# Mutants of a minibinder designed against an ArsR family regulatory protein

The target is an ArsR family regulatory protein from Thermosyntropha, or possibly one domain of it.

Target sequence: MEIVQVLRTLGDKSRLRIVNILREGHLSVGEIEHILELTQSNVSKHLSKLKAAGIINQERRAQWIYYGLNNAIMDKYPLLRELLEKELDKIETCRQDLKKLREYRQRRKLSLET

Starting binder sequence: MREMIEELKVARAQLDQSYEEFNFAFGELEAQGEDTPHLRELQRRMGNTLHRMDELIREMEAAA

The two are predicted to dock like this:
């Protein structure tokens, strides 16, 4: 049953952290590794599970693969959308992850302008 | 004000079906022996989301 698989998949701290930072846009595997300070093998394993559950999708942009939230599953389960929007900001680790993401994007933006 | 309160009540009511589906699914995971601390935390946070919407509705009604 789809909803059982979704809950099983989100019942992991690392996967919830990945989903949280993807709230602010698409990221590559390397960006997720950097921001969350997880190994490549751990991130790849978690992304595979999240994709199989339909929670995220991937896009290819030239030689890179990017991941983002799947709007279809969020539209199908409105409580999931509410959870992600309202509860994750209450978790200290998730707040710190978003802070790191925003600092990373600011630094990247500055590098491209110079 | 009353239009915004009614819209919020409709949105809150639409979450009831989603919440029932999630609660049934949590029960299935528990029956399969997959009741972990992380899953219980997820269930708690889903309940918190609904509780805060109920609080907001009550506060807006009191202010109207």
């Amino acid at each position: 049953m789809e909803i059982v698989q979704v809950l099983r998949t989100l019942g992991d701290k690392s996967r919830l952290r990945i989903v949280n930072i993807l709230r602010e846009g698409h990221l590559s595997v390397g960006e997720i590794e950097h921001i969350l300070e997880l190994t490549q093998s751990n991130v790849s394993k978690h992304l595979s599970k999240l994709k199989a559950a339909g929670i995220i999708n991937q896009e290819r942009r030239a030689q890179w693969i990017y991941y983002g939230l799947n709007n279809a599953i969020m539209d199908k389960y409105p409580l999931l959308r509410e959870l992600l929007e309202k509860e994750l900001d209450k978790i200290e680790t998730c707040r710190q992850d978003l802070k790191k993401l925003r600092e990373y994007r600011q630094r990247r933006k500055l590098s491209l302008e110079t | 004000m009353r239009e915004m309160i009614e819209e919020l009540k409709v949105a809150r009511a639409q979450l009831d079906q989603s919440y029932e589906e999630f609660n049934f699914a949590f029960g299935e995971l528990e029956a399969q022996g997959e009741d972990t601390p992380h899953l219980r935390e997820l269930q708690r946070r889903m309940g918190n989301t609904l509780h805060r919407m109920d609080e907001l509705i009550r506060e807006m009604e009191a202010a109207a």

All structures and effects on binding described here are computed predictions, not measurements.

## 1. Binder positions 22, 45 and 46

With valine in place of Phe22, tyrosine in place of Arg45 and isoleucine in place of Met46, the mutant is predicted to perform far worse than its parent, the starting design. In the parent, Phe22 on helix 1 lies against the target's Ile3, Leu7, Tyr77 and Leu79. On helix 2, Met46 meets target Leu79 and Leu83, while Arg45 touches Ile91 and forms a salt bridge with Glu87. The mutant has no reliable pose. Lost hydrophobic bulk and a lost charge pair are both plausible causes, but the mutations cannot be separated.

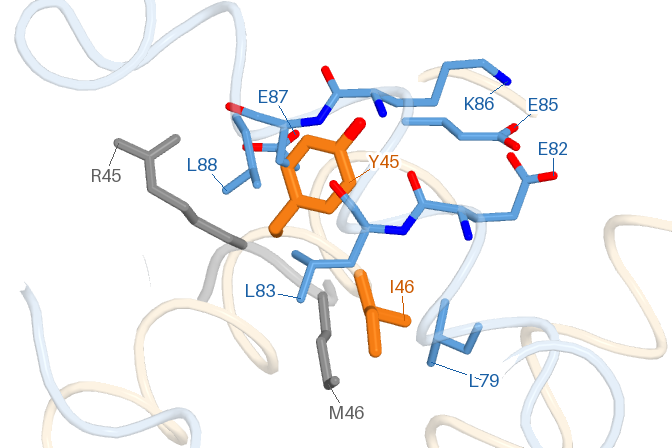
Tyrosine in place of Arg45 and isoleucine in place of Met46, overlaid on the parent's pose near target Leu79, Leu83 and Glu87, with old side chains gray, new ones orange and target residues blue. The close-ups each come from a single predicted structure, whose polar contacts are dashed; the discussion ignores those that don't recur across predictions.

## 2. Binder position 39

Lysine in place of Leu39 weakens predicted binding. This helix 2 leucine rests on the target's Gly11, where the absence of a side chain lets the binder approach the backbone closely. The mutant cannot be placed with confidence, possibly because a charged group is costly to bury there.

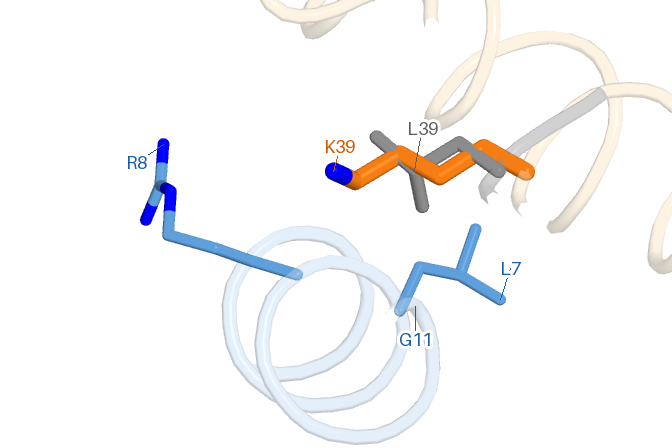
Lysine in place of Leu39, with target Leu7, Arg8 and Gly11.

## 3. Binder position 24

In the model, tryptophan in place of Phe24 appears to be neutral. The helix 1 phenylalanine touches the target's Met1, whereas the larger ring meets Ile3 and Val4. One nonpolar contact seems to substitute for another, and Phe24 is retained.

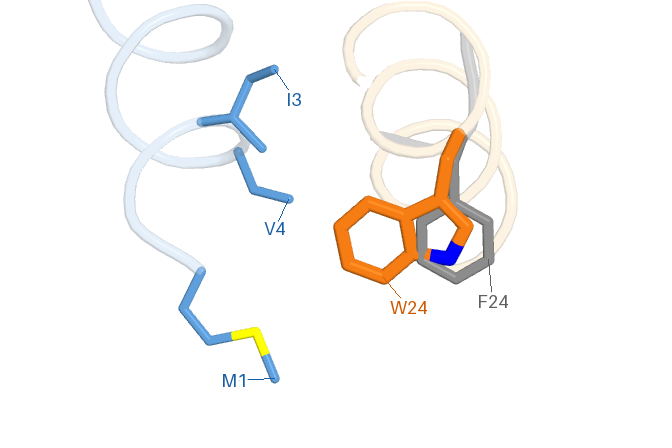
Tryptophan in place of Phe24, with target Met1, Ile3 and Val4.

## 4. Binder position 15

If we introduce phenylalanine in place of Leu15, we see much looser predicted binding. Leu15, on helix 1, fits against the target's Pro78, Leu79 and Glu82, and no dependable pose emerges for the mutant. Both side chains are hydrophobic, so shape is the likelier problem: a rigid, flat ring may not fit where leucine does.

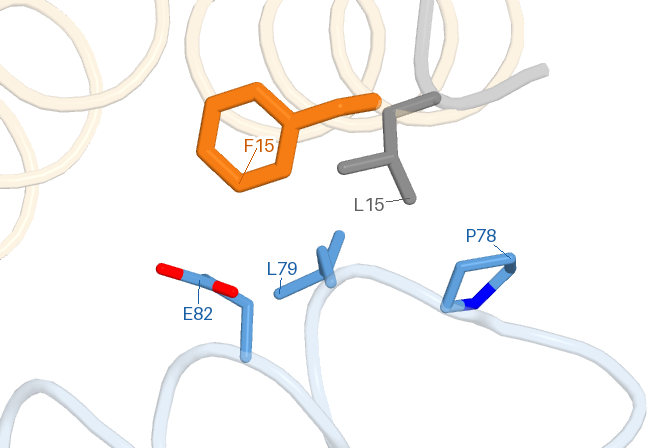
Phenylalanine in place of Leu15, with target Pro78, Leu79 and Glu82.

## 5. Binder position 38

With valine in place of His38, modelled binding to the target rises. The histidine, early in helix 2, contacts the target's Gly11 and Asp12, while valine contacts Gly11 and Lys13. Elsewhere, binder Leu39 reaches target Leu7, binder Leu42 reaches target Leu16, and binder Thr49 gains a hydrogen bond to target Glu87, although binder Arg45 leaves target Ile91. A compact nonpolar side chain may let the helix settle more closely. This mutant becomes the parent.

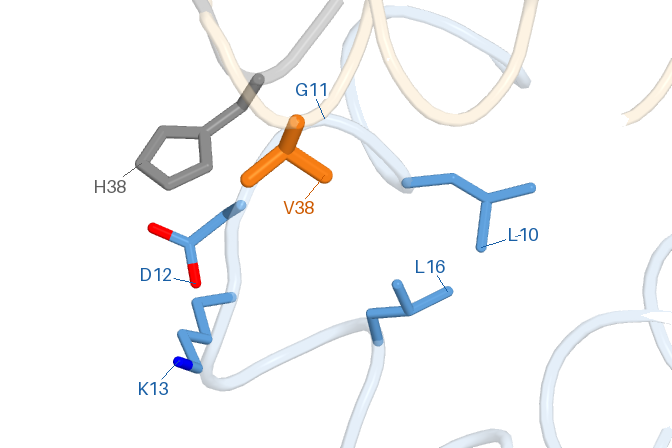
Valine in place of His38, with target Gly11, Asp12 and Lys13.

## 6. Binder position 39

The mutant with phenylalanine in place of Leu39 is predicted to perform far worse than the parent. The leucine now lies against the target's Leu7 and Gly11, and the aromatic mutant has no trustworthy pose. Together with the lysine result, this suggests a snug site that needs both the nonpolar character and the shape of leucine.

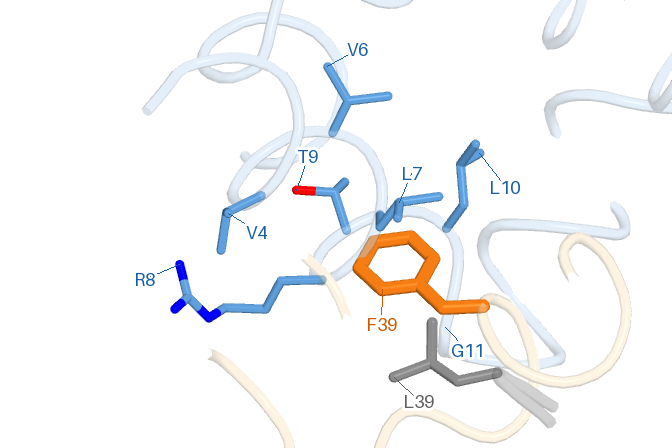
Phenylalanine in place of Leu39, overlaid on the parent's pose near target Leu7 and Gly11.

## 7. Binder position 18

Leucine in place of Ser18 greatly weakens predicted binding. The helix 1 serine only grazes the target's Leu79, which would seem a suitable partner for leucine, yet the mutant's placement is uncertain. The larger side chain may crowd this parent's interface, though the contacts do not establish a cause.

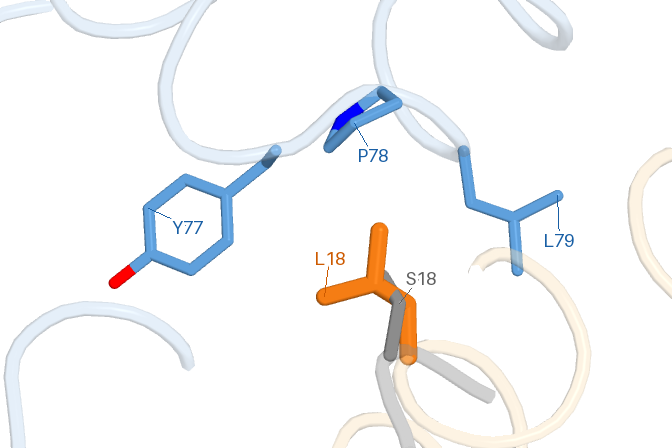
Leucine in place of Ser18, overlaid on the parent's pose near target Tyr77, Pro78 and Leu79.

## 8. Binder position 19

Computationally, phenylalanine in place of Tyr19 appears to make no real difference. Either ring, projecting from helix 1, rests on the target's Leu79, so the tyrosine hydroxyl seems to add little. The parent keeps Tyr19.

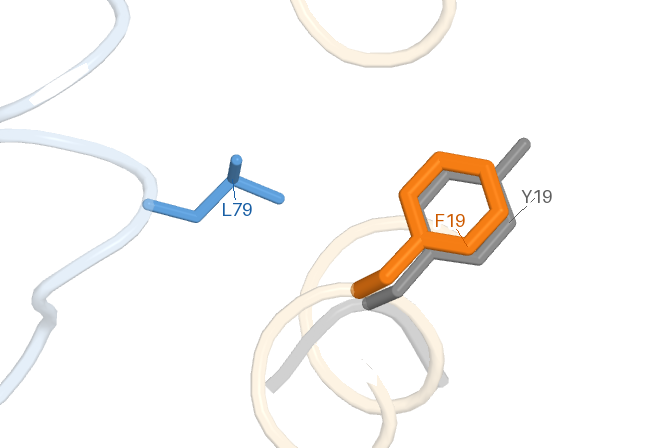
Phenylalanine in place of Tyr19, with target Leu79.

## 9. Binder position 28

If we introduce proline in place of Glu28, the model gives much looser binding. Glu28 lies within helix 1 and touches the target's Val4, while the mutant yields no credible pose. Proline lacks a backbone amide hydrogen and probably distorts the helix, which may matter more than the loss of the glutamate.

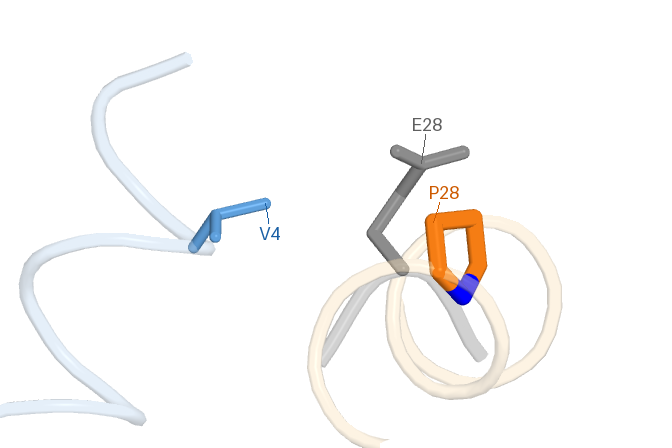
Proline in place of Glu28, overlaid on the parent's pose near target Val4.

## 10. Binder position 45

With phenylalanine in place of Arg45, computed binding drops sharply. The helix 2 arginine lies along the target's Leu83 and Glu87 and pairs with the charge of the latter. The mutant is not placed reliably. Phenylalanine both removes the salt bridge and adds a rigid ring, and this result cannot tell the two effects apart.

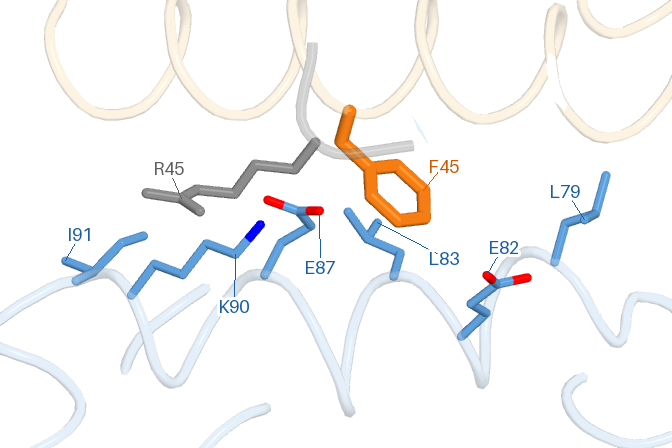
Phenylalanine in place of Arg45, with target Leu83, Glu87, Lys90 and Ile91.

## 11. Binder positions 18, 34 and 45

With leucine in place of Ser18, asparagine in place of Glu34 and valine in place of Arg45, the mutant is predicted to perform far worse than the parent. It has no dependable pose, and it gives up the salt bridges from loop residue Glu34 to target Arg8 and from Arg45 to target Glu87. However, Leu18, beside target Leu79, is already very damaging alone in this parent, so little can be concluded about the other two mutations.

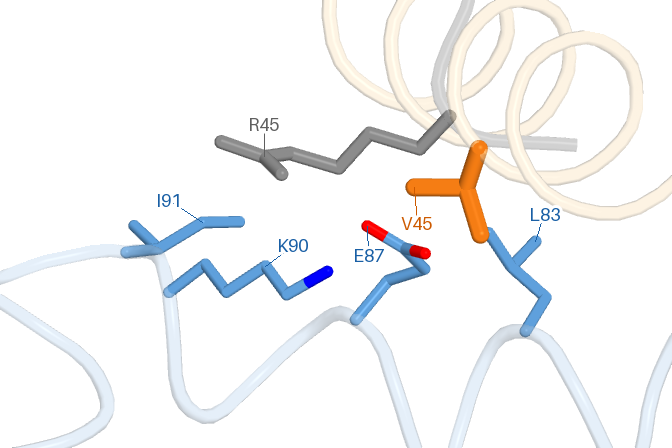
Valine in place of Arg45, overlaid on the parent's pose near target Leu83, Glu87, Lys90 and Ile91.

## 12. Binder positions 16, 28 and 45

Combining alanine in place of Asp16, leucine in place of Glu28 and valine in place of Arg45 greatly improves predicted binding. On helix 1, position 16 has no consistent target contact before or after, and Leu28 only brushes the target's Met1 and Val4, where glutamate rested on Val4. On helix 2, Val45 trades the salt bridge and the contact with target Leu83 for packing against Glu87, Lys90 and Ile91.

The surrounding contacts shift too. Binder Ser18 now meets target Leu79 and Glu82, binder Leu15 and Tyr19 leave Leu79, and binder Phe22 exchanges target Ile3 for Leu83. No single mutation can be credited, but the Arg45 salt bridge is dispensable here, which suggests that the ring is the difficulty in mutant 10. All three mutations are carried forward.

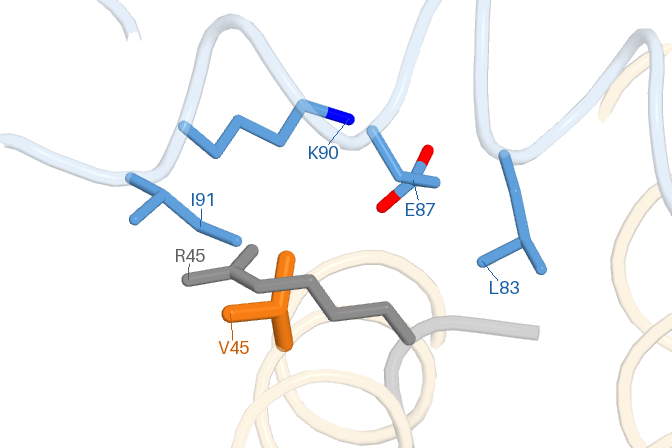
Valine in place of Arg45, with target Leu83, Glu87, Lys90 and Ile91.

## 13. Binder position 29

In the model, glutamate in place of Leu29 appears to compromise binding severely. This helix 1 leucine nestles among the target's Val4, Leu7 and Arg8, and the mutant has no convincing pose. Although glutamate could in principle pair with Arg8, placing a carboxylate against two hydrophobic residues probably costs more than it returns.

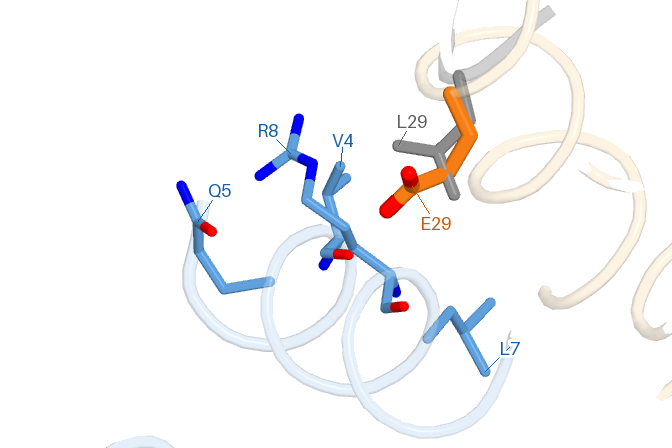
Glutamate in place of Leu29, overlaid on the parent's pose near target Val4, Leu7 and Arg8.

## 14. Binder positions 15, 28 and 32

If we introduce threonine in place of Leu15, arginine in place of Leu28 and isoleucine in place of Gln32, we see much looser predicted binding. All three lie on helix 1. Leu15 contacts the target's Glu82 and Glu87, whereas threonine just skims Leu79. Arg28 loses the light contact with target Met1 and Val4, and Ile32 cannot make glutamine's hydrogen bond to target Arg8.

Several contacts also revert: binder Phe22 leaves target Leu83 for Ile3 and Tyr77, and binder Tyr19 returns to target Leu79. The preceding rearrangement seems partly undone, though the responsible mutation is not isolated.

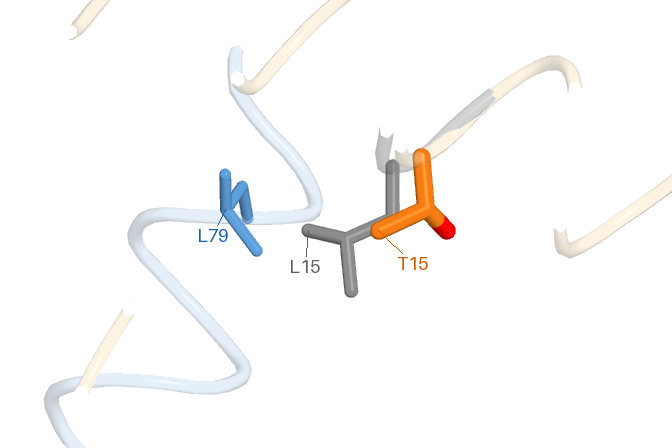
Threonine in place of Leu15 near target Leu79, with the parent overlaid on the mutant's pose.

## 15. Binder positions 18, 21 and 49

With leucine in place of Ser18, glutamine in place of Glu21 and serine in place of Thr49, modelled binding rises. On helix 1, Leu18 keeps serine's contacts with the target's Leu79 and Glu82 and adds Pro78, while position 21 still only grazes Leu79. On helix 2, Ser49 preserves the hydrogen bonds to target Glu87 and Lys90 without threonine's packing. Binder Met46 gains target Leu79, while binder Leu42 and Val45 lose target Leu83 and Ile91, respectively.

Leu18 is thus accommodated here, unlike in mutants 7 and 11. The shift in mutant 12 may have made room, or the accompanying mutations may help. The three are carried forward together, with their individual contributions unresolved.

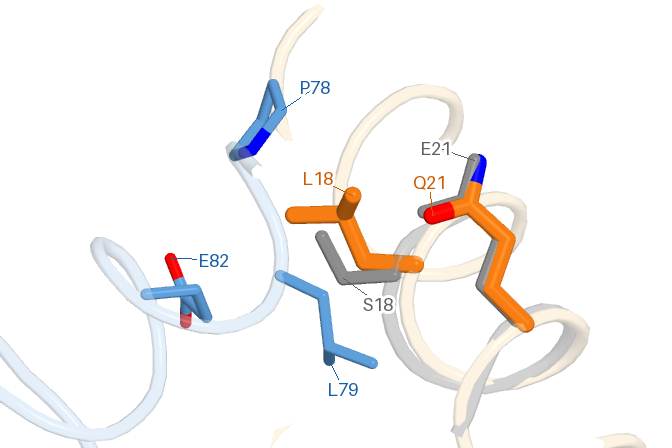
Leucine in place of Ser18 and glutamine in place of Glu21, with target Pro78, Leu79 and Glu82.

## 16. Binder position 34

The mutant with lysine in place of Glu34 is predicted to perform far worse than the parent. From the loop between the helices, Glu34 lies against the target's Arg8 and forms a salt bridge with it. The mutant cannot be positioned with confidence, most likely because the charge reversal turns attraction into repulsion.

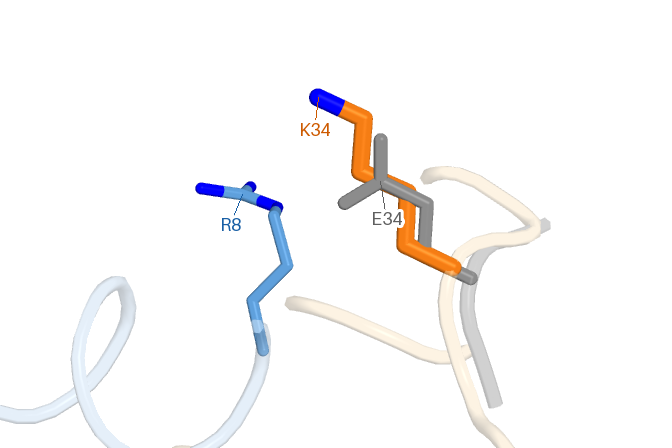
Lysine in place of Glu34, overlaid on the parent's pose near target Arg8.

## The final design and what the predictions favor

Mutant 15 is the best design overall, with a confidently modelled interface and far better predicted binding than the start. Its new residues are Ala16, Leu18, Gln21, Leu28, Val38, Val45 and Ser49.

Final binder sequence: MREMIEELKVARAQLAQLYEQFNFAFGLLEAQGEDTPVLRELQRVMGNSLHRMDELIREMEAAA

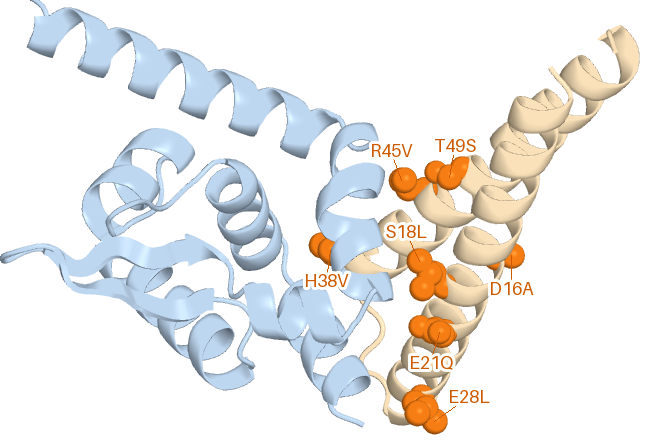
The whole final complex, with the target pale blue, the binder pale orange and side chains that differ from the start as orange spheres.

The predictions favor nonpolar side chains fitted closely to two regions of the target. Around target Val4, Leu7 and Gly11, they favor leucine at binder positions 29 and 39 and a compact valine at 38. Around target Pro78, Leu79, Glu82 and Leu83, the interface rests on binder Leu15, Phe22 and Met46, with Leu18 suitable only in the later sequence context.

Polar partners complete the interface. Target Arg8 takes an acidic residue at binder position 34 and a hydrogen bond from Gln32, and the backbone of target Gly11 bonds to binder Thr36. Target Glu87 and Lys90 are met by a hydroxyl at binder position 49 and a small nonpolar side chain at 45, although both final residues are tested only in combinations.

The aromatic exchanges at binder positions 19 and 24 make little difference. The predictions disfavor aromatic rings at 15, 39 and 45, the charged replacements tried at 29 and 39, proline at 28 within the helix, and a positive charge facing the target's Arg8.